A nanobody against the quinol monooxygenase YgiN

The surface covered by this nanobody lay on YgiN, a quinol monooxygenase from Stigmatella, where helices ran beside a beta strand and a short loop. Nobody measured binding here: every structure and outcome came from a computational prediction.

The target sequence: MTHKVCVVVRMKTKSGGEESLLQLMRMLKEQTLQEEGVIRYEPVQSQQDPTLFFLMEEWASETVLNTHLALPHMEKVFSELQALLAAPAEISLCRAVA

The starting nanobody: QVQLVESGGGLVQAGGSLRLSCAASGYTSSIFTMGWFRQAPGKEREGVAAMLTASSFPLYADSVKGRFTISRDKGKNTVYLQMDSLKPEDTATYYCAAGNTLSLEMRNPQWGQGTQVTVSS

Structure prediction before any mutation:
Amino acid sequence: MTHKVCVVVRMKTKSGGEESLLQLMRMLKEQTLQEEGVIRYEPVQSQQDPTLFFLMEEWASETVLNTHLALPHMEKVFSELQALLAAPAEISLCRAVA
Amino acid sequence: QVQLVESGGGLVQAGGSLRLSCAASGYTSSIFTMGWFRQAPGKEREGVAAMLTASSFPLYADSVKGRFTISRDKGKNTVYLQMDSLKPEDTATYYCAAGNTLSLEMRNPQWGQGTQVTVSS
């Protein structure tokens, strides 16, 4: 049996990086929603702190998620994130509780 | 249920190199991240480097960037820490960690027993 998995990503940009991260997230969402097995891929921005973003993901299985993480373009995405973020992104593998 | 065994620690002169390894065994199918933490006497345990097991995206503490490299064996649950240009400040017990969050502040990871690294001036 395959089990759906969730991922929550927390990203804090350097001051002034908000628009660049927004554009990266829009592009990444557009590309990722075309992948087989993605269920949800939703970047969001904190209303109180414009430098704080979260990415809420759902995938059909851990295998599908791992395939996504291993795609060649993801190396560039991770590199661009490293340049924009004030601290390393926090990526949590989760399960739905409801 | 997961066991982590570190190796490769020892005594080395400042400017030298060491390579740590960590082998995971037991129920390893749920490991999402692996990483290295360290603890010097009288200090809090701190994250050093971490990576996702499914990709080669590493995180590093600022104090070790450019000197340390985390890597893994494909198809195995073994992670390495190559430590170059070692400084006396790197002296600590180094712990392997496995968990479900890619962060230098992993919550409730599975810990190894630790391996001592001592850097003399």

Numbering ran sequentially along each chain, with no antibody scheme. At the start, F32 in the binder's CDR1 rested on target L69, I91 and L93. In CDR2, L52, A54, F57 and L59 met target L69, N66, F78 and P88, respectively. CDR3 followed the target's strand, with N100 and L102 making backbone hydrogen bonds to target L93 and I91. Each trial made one or two swaps in the best design so far, the parent sequence, and was compared with it.

Trial 1, L52Y/L59P in CDR2, gave a large predicted loss. The two leucines had covered target L69 and P88, and without them the nanobody could not be placed reliably. Either swap might have been responsible.

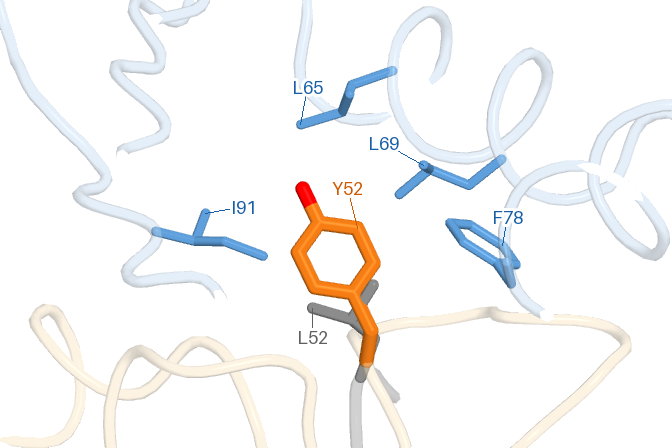
L52Y beside target L65, L69, F78 and I91, with the old side chain in gray, the new one in orange and target residues in blue. Here and below, any dashes link polar atoms that lie close in one sampled model; only those that persist from model to model count as bonds in the text.

Trial 2, L102F in CDR3, was predicted to bind better and became the parent sequence. Like leucine, phenylalanine lay against target I91 and kept the backbone bond to it. Elsewhere, binder S30 gained a hydrogen bond to target E62 and binder N100 settled against target L93, while binder T101 lost its bond to target S92. The ring may have seated the loops more snugly.

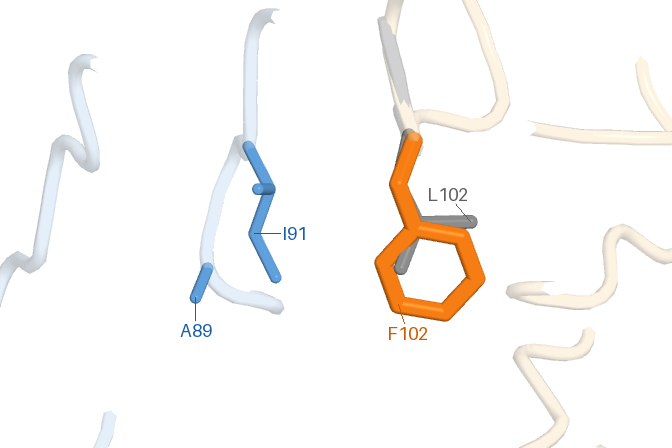
L102F next to target A89 and I91.

In trial 3, F32L in CDR1, predicted affinity decreased. Phenylalanine had spanned target L69 on the helix and I91 and L93 on the strand, whereas leucine reached only I91. Binder S30 also lost its bond to target E62. The smaller side chain was probably unable to bridge the gap.

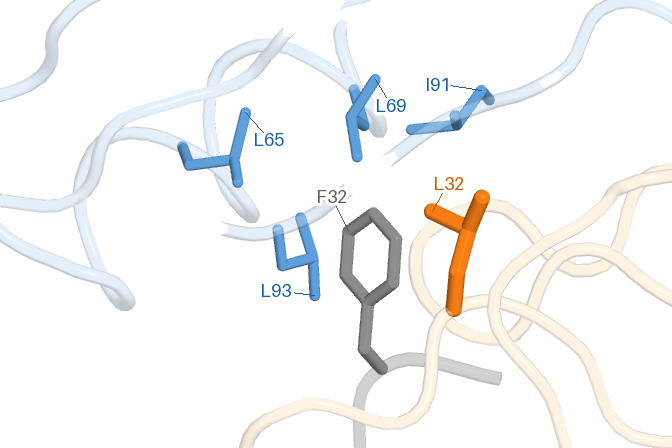
F32L among target L65, L69, I91 and L93.

Trial 4 combined S30L/F102I, and the modelled interface deteriorated sharply. No dependable pose emerged. Leucine lacked the hydroxyl that had bonded to target E62, and branched isoleucine may have fitted target I91 less well than the ring, but the two effects could not be separated.

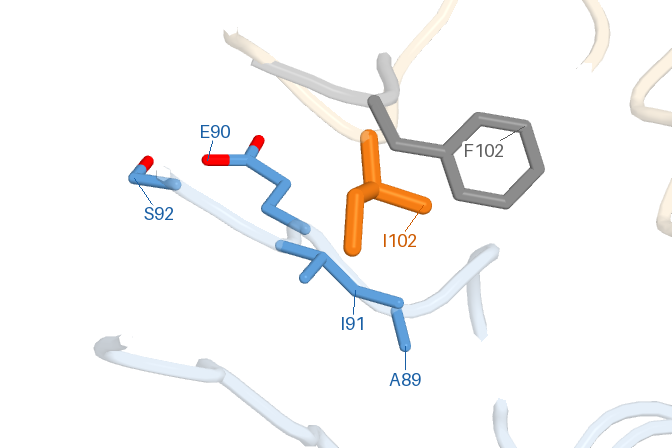
F102I near target A89, E90, I91 and S92, with the variant laid onto the earlier design's pose.

Trial 5, S30K in CDR1, brought a predicted loss. Serine's hydrogen bond to target E62 became a salt bridge, and binder F57 gained contact with target Q82, so the contacts did not explain the result. In general, an exposed salt bridge need not repay the cost of shedding water and immobilizing a lysine.

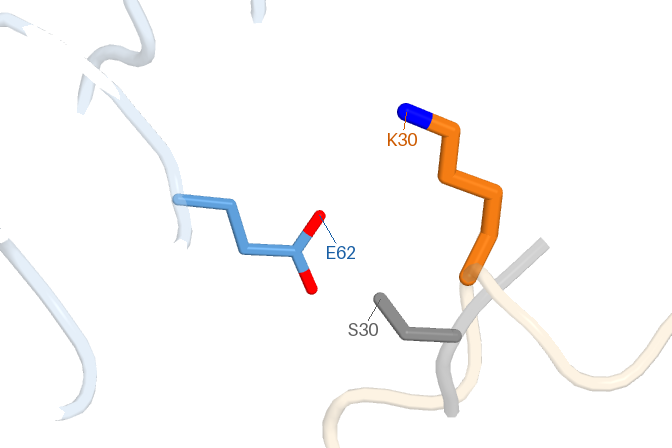
S30K and target E62, with the old binder laid onto the new pose.

With F32R in trial 6, predicted affinity fell steeply, and the complex had no trustworthy arrangement. The ring had sat against target L69, I91 and L93, a nonpolar patch that presumably offered little to a buried charge.

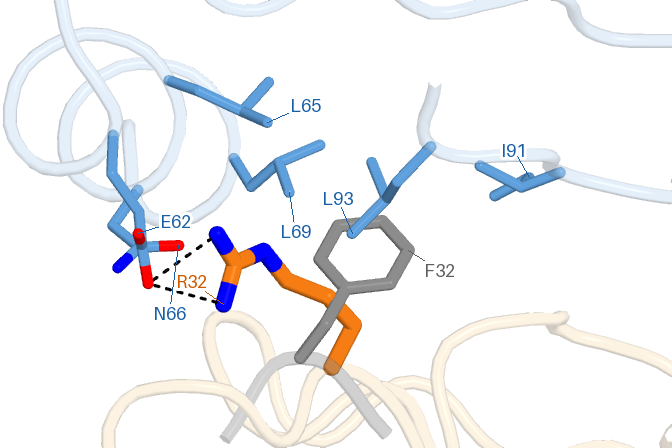
F32R amid target E62, L65, N66, L69, I91 and L93.

Trial 7, F102W, was predicted to bind worse. Tryptophan kept both the packing and the backbone bond at target I91, and also reached target F78. However, binder L52 lost its own contact with F78, and binder S30 its bond to target E62. The larger ring seemed to make its new contact at the expense of other loops.

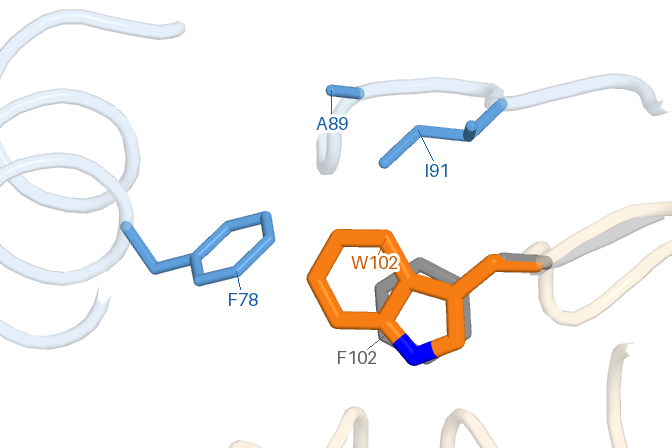
F102W with target F78, A89 and I91.

Trial 8 paired F32W/N100K, and the modelled interface deteriorated. Tryptophan retained phenylalanine's partners, adding target L65 and a hydrogen bond to target N66. Lysine preserved the contacts with target L93 and formed a salt bridge to target E62, which lost its bond to binder S30. That exchange may have mattered, though neither swap could be singled out. A longer list of contacts had not meant a better design.

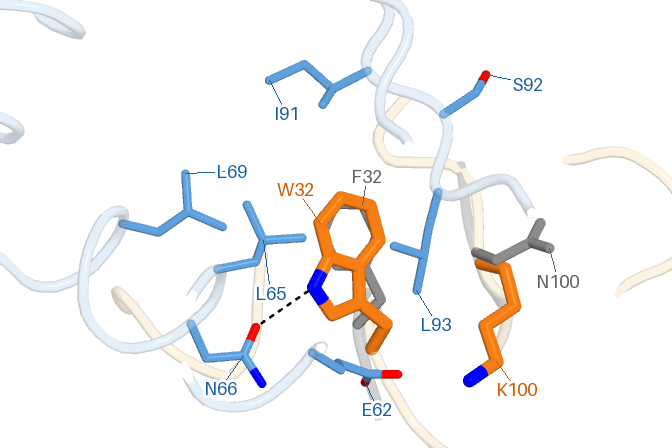
F32W/N100K facing target E62, L65, N66, L69, I91 and L93.

Trial 9, F57S in CDR2, produced a large predicted loss. Phenylalanine had leaned on target F78, and with serine the binder's position became uncertain. A small polar group probably could not stand in for the contact between two aromatic rings.

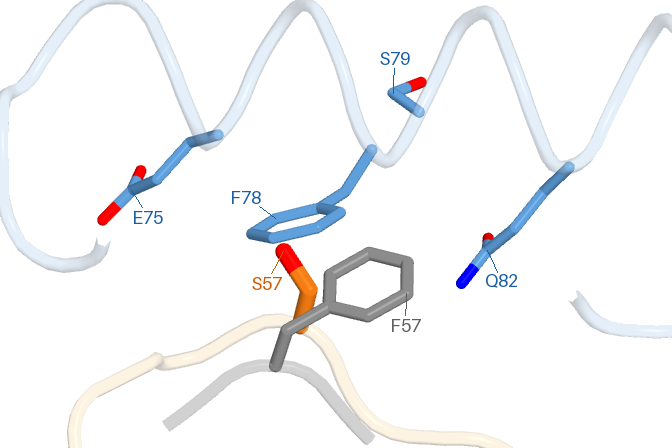
F57S opposite target E75, F78, S79 and Q82.

Trial 10, T33V/S55A, produced a large predicted gain, and both swaps joined L102F in the parent sequence. In CDR2, S55 had only grazed target L69, A70 and F78, while alanine nestled against L69 and F78. Removing a hydroxyl plausibly suited this greasy spot. Position 33 in CDR1 made no lasting target contact before or after, but valine might have shaped the loop, so the credit could not be assigned.

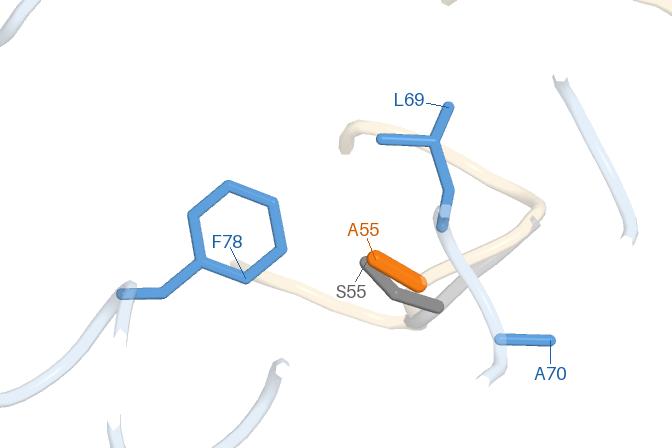
S55A beside target L69, A70 and F78.

In trial 11, P58H/F102V was predicted to bind far worse than the new parent sequence. At position 58 in CDR2, both residues merely brushed target Q82. Valine kept the backbone bond to target I91 but no longer packed against it, and binder L52 came away from target L69. Valine may have been too short, although losing proline's rigidity could also have contributed.

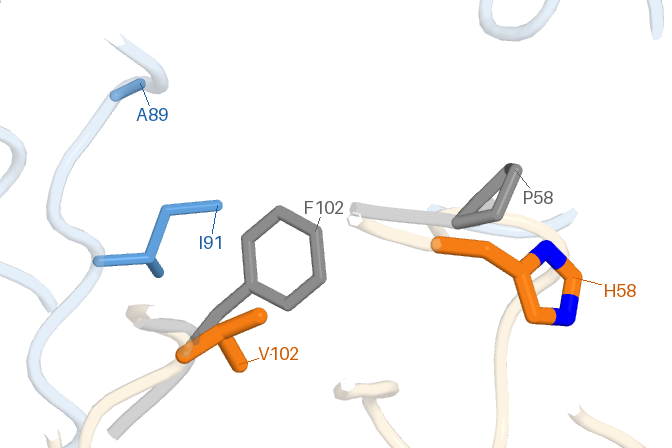
P58H/F102V, shown with target A89 and I91.

Trial 12, A55S/F102L, restored two starting residues, and predicted affinity decreased greatly. Serine only skimmed target L69 and F78, while leucine kept the contacts with target I91. Binder L52 lost target F78 and binder A54 lost target L69. New contacts from binder F57 to target S79 and binder T101 to target S92 evidently did not compensate. This agreed with trials 2 and 10 without isolating either reversal.

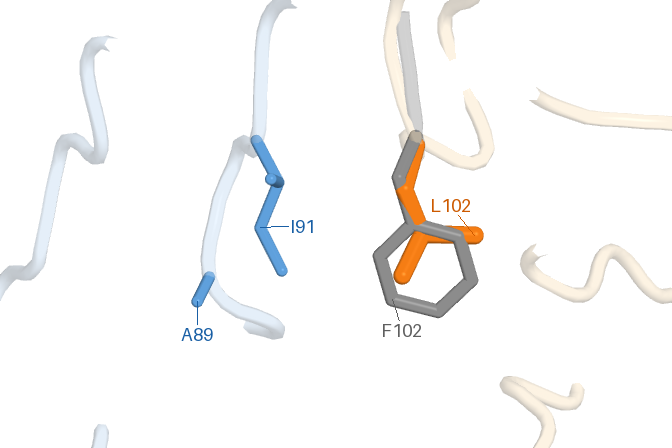
F102L alongside target A89 and I91.

With F32Y/L52I in trial 13, the modelled interface deteriorated severely. Phenylalanine had rested on target I91 and L93, but tyrosine found no stable partner. Leucine had pressed on target L69 and F78, but isoleucine only glanced off L69 and I91, and binder A55 lost target F78 as well. An added hydroxyl and a shifted branch, taken together, apparently upset a close fit.

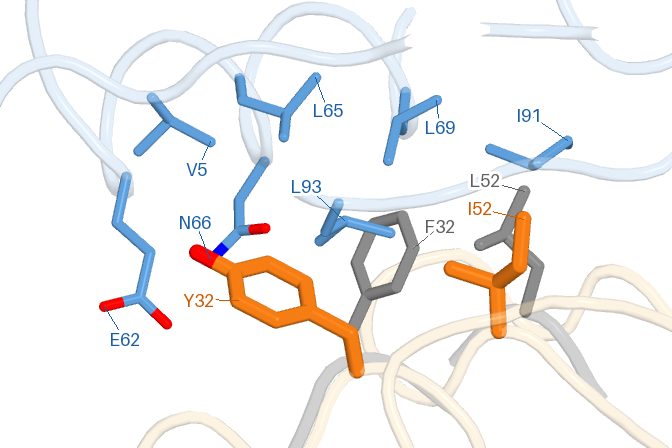
F32Y/L52I among target residues including L65, N66, L69, I91 and L93.

Trial 14 made L52Y alone, with a large predicted loss. Leucine had touched both target L69 and F78, and tyrosine left no credible pose, perhaps being too bulky and polar for that space. This suggested that the same swap could have sufficed for the loss in trial 1, although the parent sequence differed.

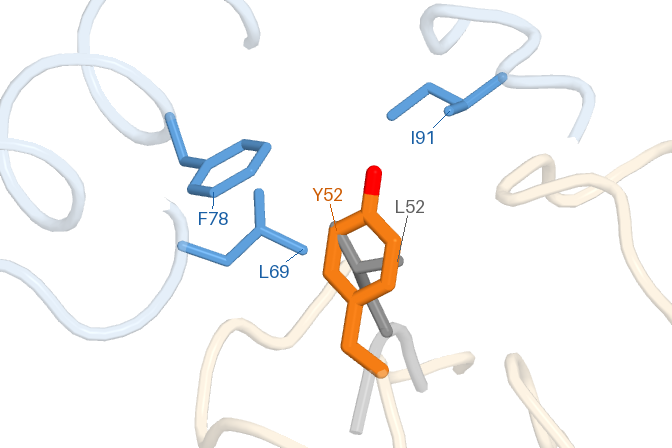
L52Y near target L69, F78 and I91.

Trial 15, F32W/F102M, was predicted to bind much worse. Tryptophan kept target L93 but traded I91 for L65 and L69, while methionine preserved the packing and backbone bond at target I91. Meanwhile, binder L52 and A55 both lost target F78, and binder A54 lost target L69. The swaps in CDR1 and CDR3 seemed to have jointly unseated CDR2.

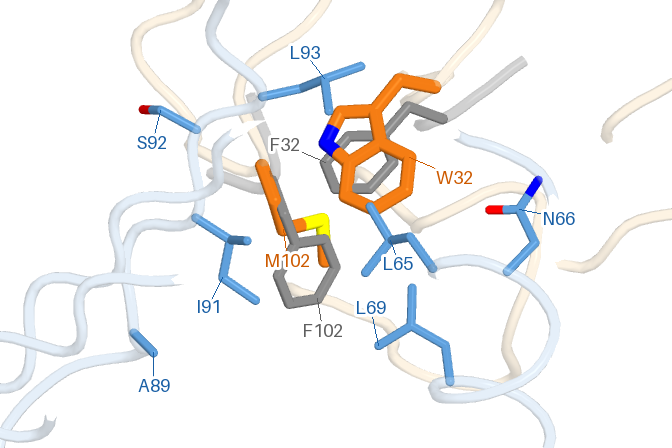
F32W/F102M with target residues including L65, L69, I91 and L93.

In trial 16, A55W, predicted affinity dropped sharply. Alanine had fitted closely against target L69 and F78, and with tryptophan no convincing placement was found. There was probably too little room for so large a ring.

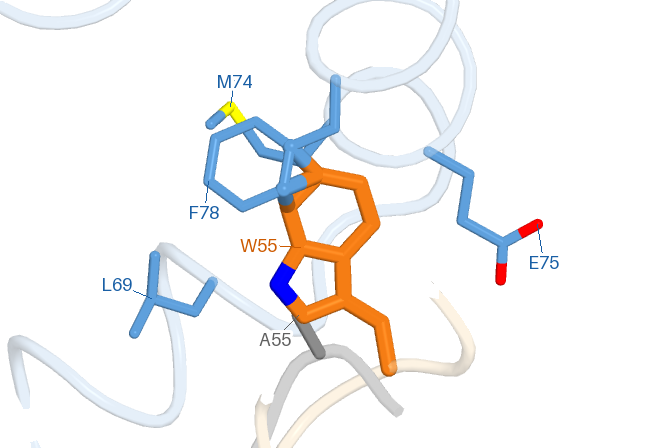
A55W next to target L69, M74, E75 and F78.

The best design overall came from trial 10 and carried T33V/S55A/L102F. It was predicted to bind far better than the start, and its interface was modelled with confidence.

Its sequence: QVQLVESGGGLVQAGGSLRLSCAASGYTSSIFVMGWFRQAPGKEREGVAAMLTAASFPLYADSVKGRFTISRDKGKNTVYLQMDSLKPEDTATYYCAAGNTFSLEMRNPQWGQGTQVTVSS

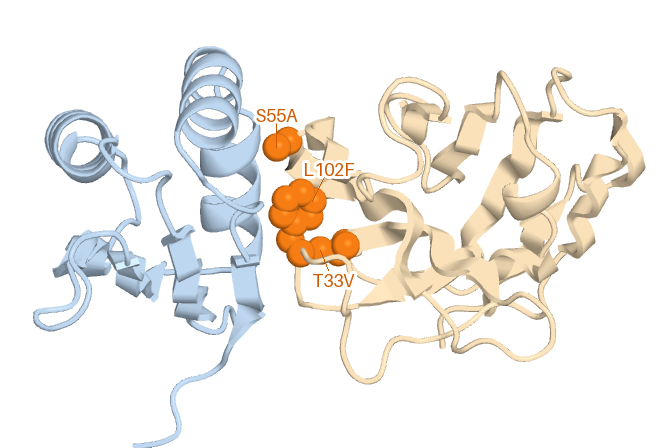
The whole final complex, with the target in pale blue, the binder in pale orange and the side chains changed from the start as orange spheres.

So what did this target want from a binder? The predictions favored closely fitted nonpolar side chains over target L69, F78, I91 and L93. On the binder, that meant phenylalanines at 32, 57 and 102, leucine at 52, and a small alanine at 55, which arrived together with valine at 33. Around this core, the favored design held the target's strand through backbone bonds from binder N100 and F102, and kept a short polar serine at 30, bonded to target E62 and N66.

The predictions disfavored charge at binder position 32, smaller replacements for the phenylalanines, tyrosine at 52, and tryptophan at 55 or 102. Neither design with a lysine reaching target E62 improved on its parent sequence. Above all, they favored swaps that left all three loops seated together over those that added a contact in one place and cost one in another.